Researcher: The target is a TRAM domain protein from Leptospira interrogans, possibly just one domain of it, and the binder is a nanobody.

Target sequence: MKSDSEGHKSSSKIQIHKGKILLKPRSWVNLGYSIANSEKETFFLKNAIPGETVDTVLLKRSGSLFWGVASEIQEVSSERISSDCSIFPRCGGCSYRHVSYQKELEIKKFLLQETLEHFLSKKHIQIPEIEILSGDPNGYRNTAQIQLGFAGNQRLAGFYEEFSHSIVNLPEEGCKNLPQEMNFAFAEFLKQEVKGSKQILKSKTLSFRLEGTKVISYKKNR

Starting nanobody: QVQLQESGGGLVQAGGSLRLSCAAAGRTFRIVEMGWFRQAPGKEREFVGTMYYIDNKPYYADSVKGRFIISRDNAKNTVYLQMNSLKPEDTAVYYCAAIASLRGPADYKRYWGQGTQVTVSS

Here is the predicted structure of the unmutated complex.
Amino acid sequence: MKSDSEGHKSSSKIQIHKGKILLKPRSWVNLGYSIANSEKETFFLKNAIPGETVDTVLLKRSGSLFWGVASEIQEVSSERISSDCSIFPRCGGCSYRHVSYQKELEIKKFLLQETLEHFLSKKHIQIPEIEILSGDPNGYRNTAQIQLGFAGNQRLAGFYEEFSHSIVNLPEEGCKNLPQEMNFAFAEFLKQEVKGSKQILKSKTLSFRLEGTKVISYKKNR
Amino acid sequence: QVQLQESGGGLVQAGGSLRLSCAAAGRTFRIVEMGWFRQAPGKEREFVGTMYYIDNKPYYADSVKGRFIISRDNAKNTVYLQMNSLKPEDTAVYYCAAIASLRGPADYKRYWGQGTQVTVSS
Repeated sequence: MKSDSEGHKSSSKIQIHKGKILLKPRSWVNLGYSIANSEKETFFLKNAIPGETVDTVLLKRSGSLFWGVASEIQEVSSERISSDCSIFPRCGGCSYRHVSYQKELEIKKFLLQETLEHFLSKKHIQIPEIEILSGDPNGYRNTAQIQLGFAGNQRLAGFYEEFSHSIVNLPEEGCKNLPQEMNFAFAEFLKQEVKGSKQILKSKTLSFRLEGTKVISYKKNR
Repeated sequence: QVQLQESGGGLVQAGGSLRLSCAAAGRTFRIVEMGWFRQAPGKEREFVGTMYYIDNKPYYADSVKGRFIISRDNAKNTVYLQMNSLKPEDTAVYYCAAIASLRGPADYKRYWGQGTQVTVSS
């Protein structure tokens, strides 16, 4: 019997490529994940676009469900773009840096429509037309909480990896989701900390809030 | 909690047909897929087919493709497995399985039914 390669979307046995799990994501789900299957397992993948073939590093398991991140893309979607953030996808702060902003909005609209259909159509209620209102994809946050810590002697200041308390340092230019004022305030904080505290850092977080053009910062000790 | 209840199993002659149903009860935020696995005596549980709710596309194992049809009833959160041209090797306990979130957009778990026996006599 000839293989049905044209329209068949099959669950197959887990394949390994270069010591990583090779998967073929097929559909978007919430929070920038796409879903892939083997015959017995289901994978929720960050940094993966439906229709691609990807090498996967697993981050979390719950029974036969897995969460992971695409580490290399073997068959690339035409919708993929290079991330404009050097720490994506390791950083847990962004979900969609691997697609254009327009595509991100389309995905979110689709998923909202699916959620409304799930709740409403079994009650035979027609789903209203959804209009997406959007603004600037960057610099939009007016608050931030930066995680502080150490790996050995190395200072860490940034955001957690997904499903982890491992801190990914923000790059020198900061985070594109934050206004420039907050990124500047973060850079100034780092200069003061670098200048020579011999003491173990007591604060576990550095919080920022933007009020007009002024950044208000405070630390939380634990 | 999601409760999955299968029905429609039974005894059928080779070449015959059966239709299985699986109803999901309980409140969910989102169902991602619902489908079927089976386990024959002495064998590992194997995938039969699933309906992916996001794109409304069914997917099938090669062994059943062209003979089994998965459909859904949106109004009842029910998935069906129409099994045609049944063979003795289709004899197994058939399990409904669903991947769903109960409270939020990322709280996914897999839920299983109790299974229903399908026996195909030659």

Where does the nanobody sit?

Modeller: It covers target strands bearing Arg26, Asn30, Thr42, Phe44 and Leu65, and a helical stretch including Leu111, Thr115 and His118. Numbering is sequential along each chain, with no antibody scheme. Every structure and binding effect here is computed, not measured.

Researcher: The first step is Tyr52His/Ile99Leu/Pro105Phe. In CDR2, Tyr52 hydrogen-bonds to target Arg26 and Asn37. In CDR3, Ile99 rests on target Thr42 and Leu65, and Pro105 on target Asn30. What happens?

Modeller: It scores below the starting design, which remains the current lead. The nanobody shifts: His52 keeps Arg26 but loses Asn37, Leu99 adds target Phe44, and Phe105 only grazes target Leu31. Histidine may be too short to bridge both partners.

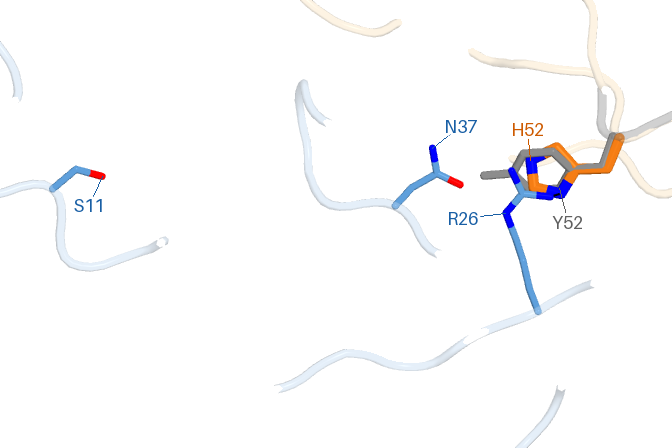
Tyr52His near target Arg26 and Asn37, with the old side chain gray, the new one orange and target residues blue. Dashes in these pictures mark polar contacts in a single prediction; the text goes by what most predictions agree on, which may be fewer bonds.

Researcher: What about Tyr52Val/Pro105Ala/Tyr108Arg? Tyr108, in CDR3, hydrogen-bonds to target Asn30 and lies against target Phe44.

Modeller: That is predicted to impair binding. No reliable placement emerges, so the cost of removing the aromatic rings is only a guess.

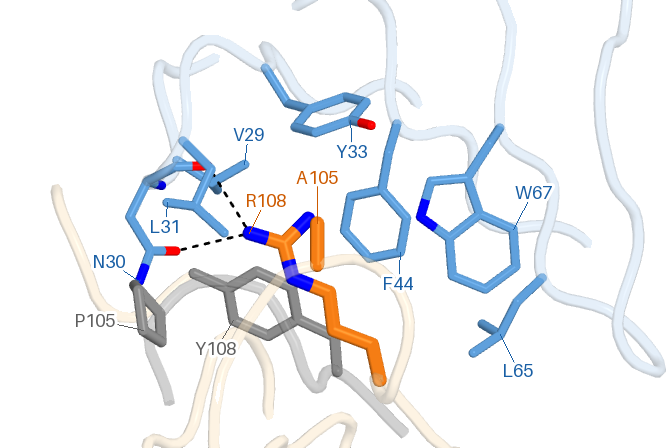
Tyr108Arg and Pro105Ala near target Asn30, Phe44 and Trp67.

Researcher: And Arg27Leu/Lys109Trp/Arg110Asn? Arg27 brushes target Phe119 and Lys109 target Leu65, while Arg110, in CDR3, hydrogen-bonds to target Thr42 and Ser64 and leans on Leu65.

Modeller: It is predicted to be very damaging. The binding geometry is uncertain, and this step cannot separate the changes.

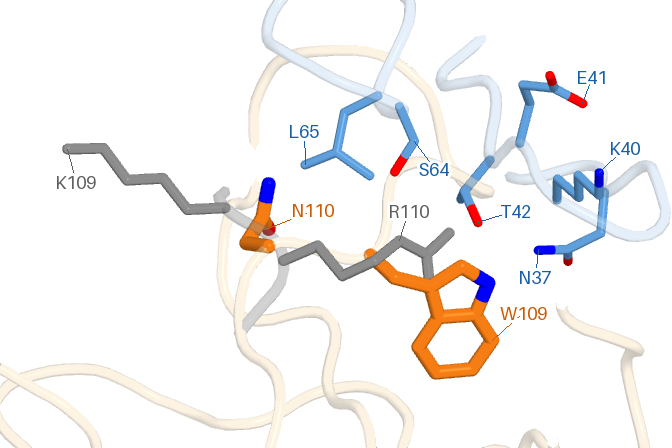
Arg110Asn and Lys109Trp overlaid on the earlier pose, near target Thr42, Ser64 and Leu65.

Researcher: What does Arg110Asn do alone, with those same arginine contacts at stake?

Modeller: It scores far below the current lead, again without a dependable pose. Asparagine probably lacks the reach to span Leu65 while meeting the neighbouring hydroxyl groups.

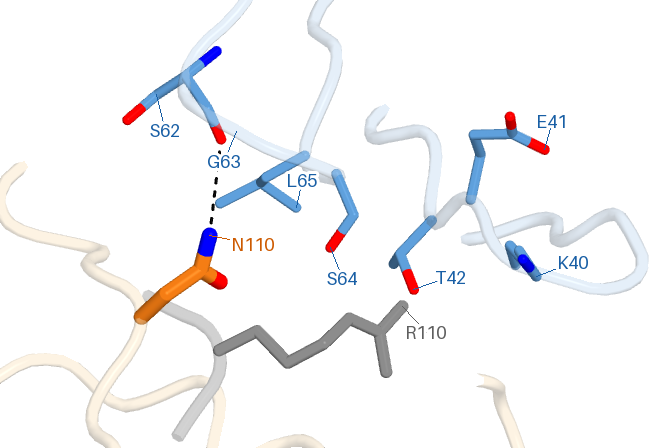
Arg110Asn near target Thr42, Ser64 and Leu65.

Researcher: How about Thr28Ile/Tyr59Asp/Arg110Tyr? Besides that arginine, it replaces Thr28, hydrogen-bonded to target His118, and Tyr59, which meets target Lys9 and Arg26.

Modeller: It is predicted to bind much more weakly, and its contacts cannot be trusted. Losing Arg110 could be enough, though the other changes may contribute.

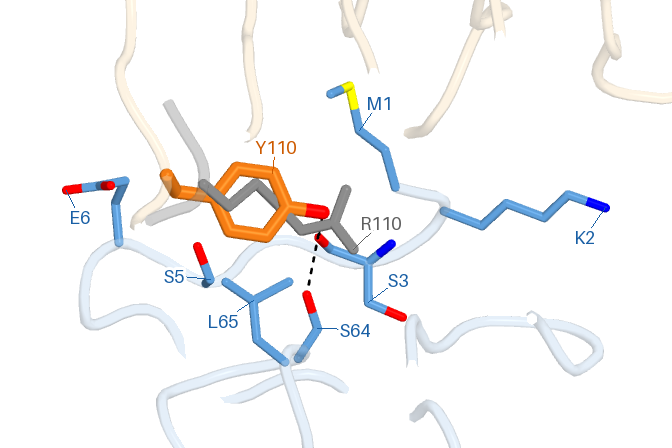
Arg110Tyr with target Ser64, Leu65 and several N-terminal residues.

Researcher: Next is Phe29Ser/Tyr53Phe/Lys109Glu. Phe29, in CDR1, sits against target Thr115 and Phe119; Tyr53 and Lys109 skim target Glu114 and Leu65, respectively. How does it fare?

Modeller: It is predicted to be harmful. Ser29 hardly reaches target His118, the pose shifts, and binder Arg30 loses its hydrogen bonds to target Asn30, Leu111 and Thr115. The phenyl ring may brace CDR1 against the helix.

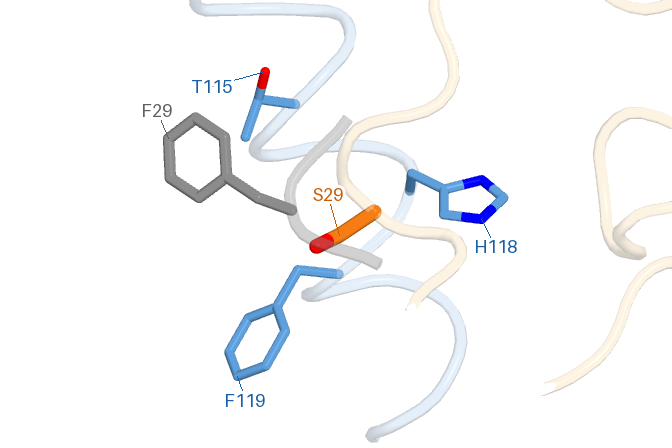
Phe29Ser near target Thr115, His118 and Phe119, with the old binder overlaid on the new pose.

Researcher: And Gly104Asn/Lys109Glu? Gly104 has no lasting target contact, and Lys109 just skims target Leu65.

Modeller: This pair is predicted to improve binding and becomes the current lead. Asn104 finds no steady partner, and Glu109 only grazes target Ser62 and Leu65. Elsewhere, binder Asp55 gains a salt bridge to target Arg26, while binder Val32 leaves target Val29. Contacts at the changed positions do not explain the gain.

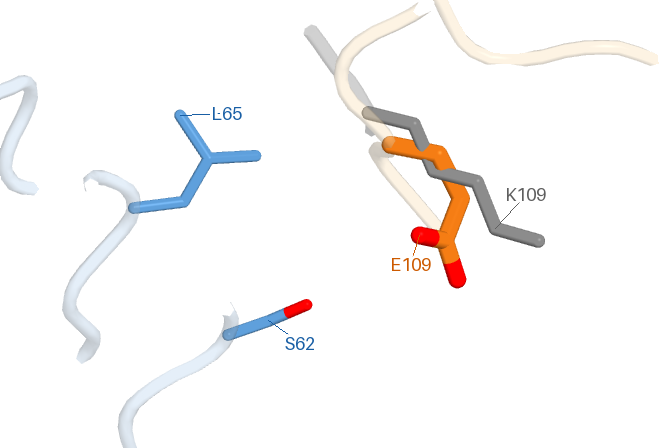
Lys109Glu near target Ser62 and Leu65.

Researcher: What of Tyr108Phe, where tyrosine meets target Asn30 and Phe44?

Modeller: It scores below the current lead. The ring still rests on Phe44, but the hydrogen bond to Asn30 goes with the hydroxyl, which probably explains the loss in this setting.

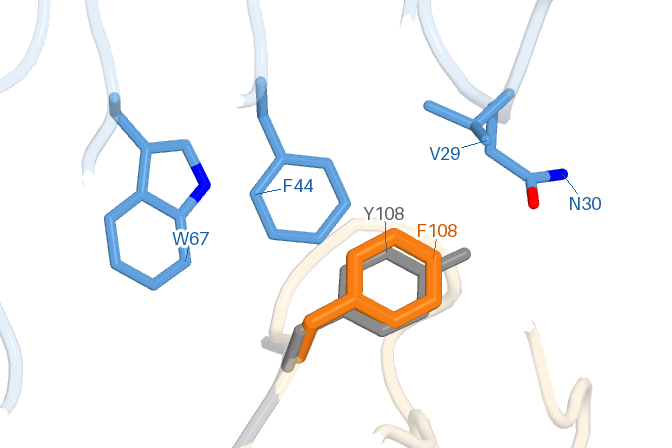
Tyr108Phe near target Val29, Asn30, Phe44 and Trp67.

Researcher: And Tyr108Thr, facing the same partners?

Modeller: It is predicted to bind far more weakly, with no settled placement. Threonine has a hydroxyl but little reach, and the larger penalty suggests that the ring matters.

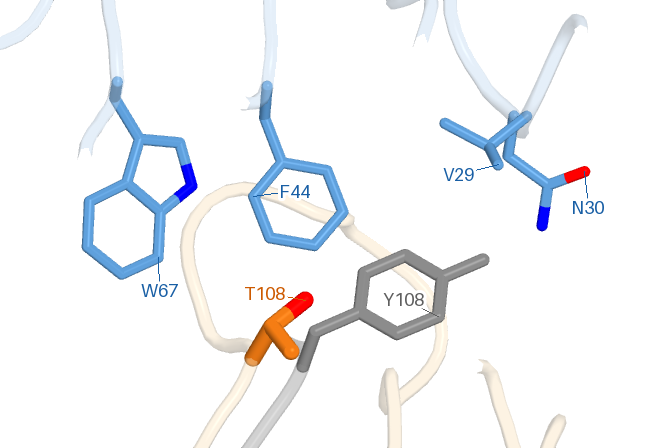
Tyr108Thr near target Val29, Asn30, Phe44 and Trp67.

Researcher: Pro105 rests against target Asn30. What does Pro105Tyr do?

Modeller: It is predicted to be advantageous and is carried forward. The Tyr105 backbone hydrogen-bonds to Asn30, as does binder Asn104, although binder Arg30 loses that partner. Binder Ala106 gains target Tyr33, and Arg110 bonds to the backbone of target Lys40. Removing proline's constraint may let CDR3 settle more closely.

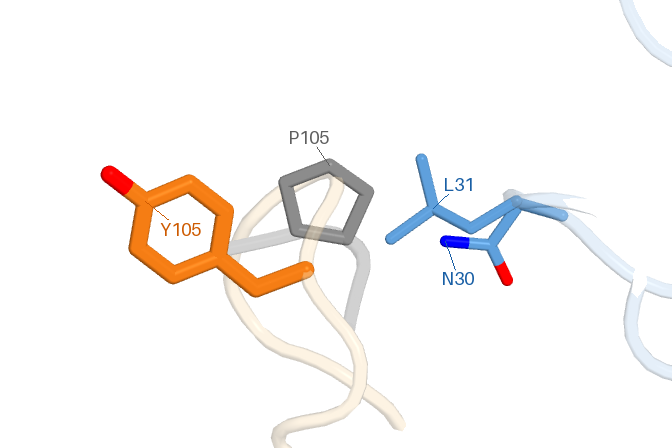
Pro105Tyr near target Asn30 and Leu31.

Researcher: Then Tyr53Trp/Tyr105Asn/Tyr108Phe? Tyr53 now has no steady contact, Tyr105 and Tyr108 both hydrogen-bond to target Asn30, and Tyr108 also touches target Phe44.

Modeller: The combination scores above the current lead and replaces it. Trp53 has no regular partner, Asn105 keeps the backbone bond, and Phe108 nestles against target Val29, Asn30 and Phe44. Binder Arg30 and Ser101 bond to Asn30 as Asn104 lets go, and framework Asn74 bonds to target Glu117. Since Tyr108Phe alone is predicted to be harmful, this rearranged network may make its hydroxyl dispensable, but no single change can take the credit.

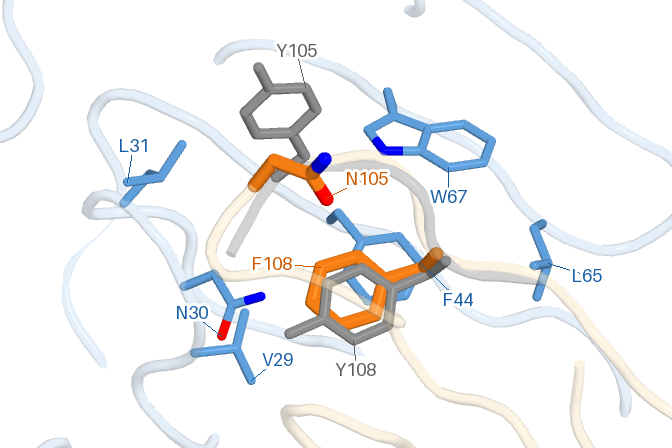
Tyr108Phe and Tyr105Asn near target Val29, Asn30 and Phe44.

Researcher: What about Val32Ile/Glu33Ile/Tyr52Phe? Val32 now touches target Val29 and Ile35, Glu33 hydrogen-bonds to target Asn37 and Thr42, and Tyr52 lies against target Arg26 and Asn37.

Modeller: It is predicted to impair binding severely. The nanobody adopts a different pose, with the new side chains on a hydrophobic patch including target Leu116, Phe119 and Ile130. Stripping polar groups may spoil the match to the strands.

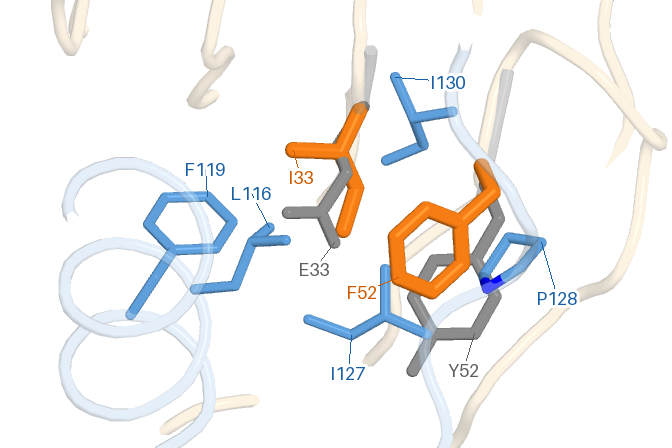
Tyr52Phe and Glu33Ile near target Leu116, Phe119 and Ile130, with the old binder overlaid on the new pose.

Researcher: And Ala106Asp/Phe108Ile? Ala106 touches target Tyr33 and Phe163 and makes a backbone hydrogen bond to target Trp67; Phe108 covers target Val29, Asn30 and Phe44.

Modeller: It scores far below the current lead, with no trustworthy pose. Burying a charge among aromatic residues and losing the flat ring are both plausible causes.

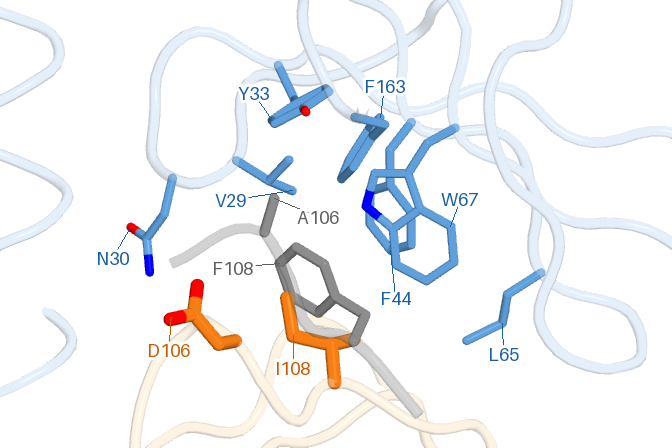
Phe108Ile and Ala106Asp near target Tyr33, Phe44, Trp67 and Phe163.

Researcher: How does Arg30Ser/Asn105Pro do? Arg30 hydrogen-bonds to target Asn30, Thr115 and the Leu111 backbone, and Asn105 bonds to Asn30 through its own backbone.

Modeller: It is predicted to be very harmful. Ser30 holds no steady contact, Pro105 touches Asn30 without the hydrogen bond, and binder Phe29 loses its packing. Both loops probably lose support around Asn30.

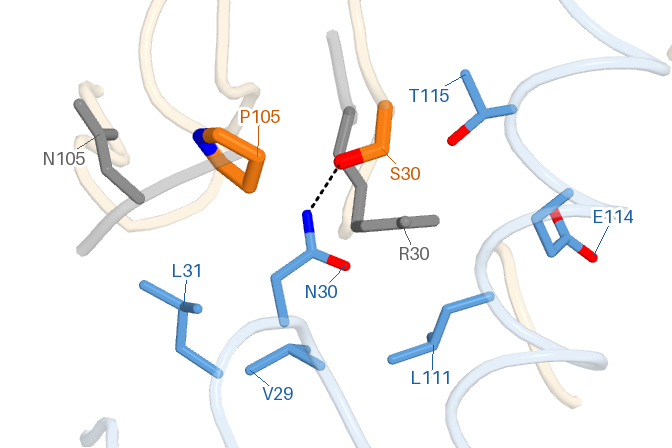
Arg30Ser and Asn105Pro near target Asn30, Leu111 and Thr115.

Researcher: What about Arg30Gly/Ile54Asp? It replaces that same arginine, plus the CDR2 isoleucine resting on target Phe110.

Modeller: It is predicted to bind much more weakly, and no clear pose emerges. Glycine cannot supply arginine's side-chain bonds, and aspartate probably suits a phenyl ring poorly.

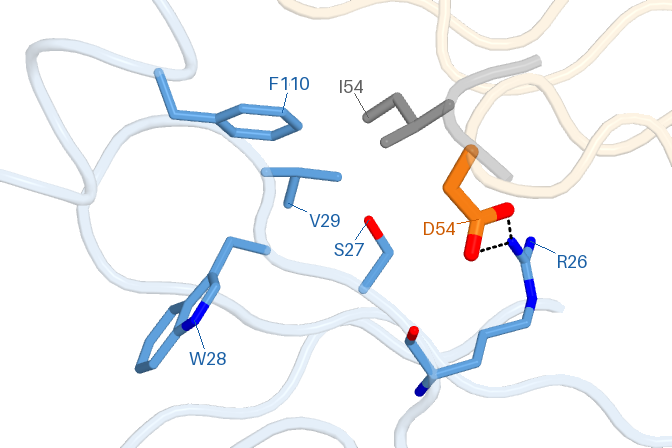
Ile54Asp near target Arg26, Ser27 and Phe110.

Researcher: And Phe29Ser/Arg30Gly/Glu33Asp? Phe29 and Arg30 both meet target Asn30 and Thr115, and Glu33 bonds to target Asn37 and Thr42.

Modeller: It is predicted to be highly damaging. In a shifted pose, Ser29 merely brushes the helix, Gly30 has no steady partner, and Asp33 only grazes target Ile35. The shorter residues probably cannot span the gap.

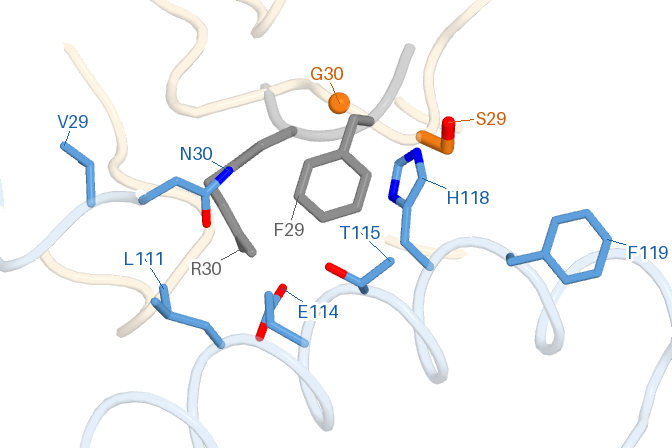
Phe29Ser and Arg30Gly near target Asn30, Thr115 and His118.

Researcher: Which design comes out best overall?

Modeller: The one carrying Tyr53Trp/Gly104Asn/Pro105Asn/Tyr108Phe/Lys109Glu. It scores far above the starting design, and its interface is predicted with confidence.

Final sequence: QVQLQESGGGLVQAGGSLRLSCAAAGRTFRIVEMGWFRQAPGKEREFVGTMYWIDNKPYYADSVKGRFIISRDNAKNTVYLQMNSLKPEDTAVYYCAAIASLRNNADFERYWGQGTQVTVSS

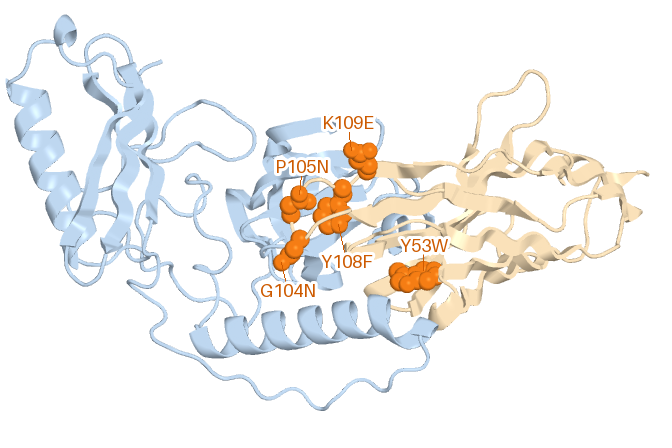
The whole final complex, with the target pale blue, the binder pale orange and side chains that differ from the start as orange spheres.

Researcher: So what does this target want from a binder?

Modeller: In CDR3, the predictions favor a long arginine at 110, reaching target Ser64 and Leu65, and an aromatic ring at 108 against target Phe44, with the hydroxyl's value depending on its surroundings. At 105 they favor tyrosine or asparagine over proline, as part of a hydrogen-bond network around target Asn30.

Evidence elsewhere comes from combined changes and is less certain. It favors keeping binder Phe29 and Arg30 against the helix, Glu33 and Tyr52 facing the polar strand surface, hydrophobic Ile54 on target Phe110, and small Ala106 among the target's aromatic residues. The predictions argue against shortening the long contact residues, making the polar face greasy, or putting charges against those aromatic patches.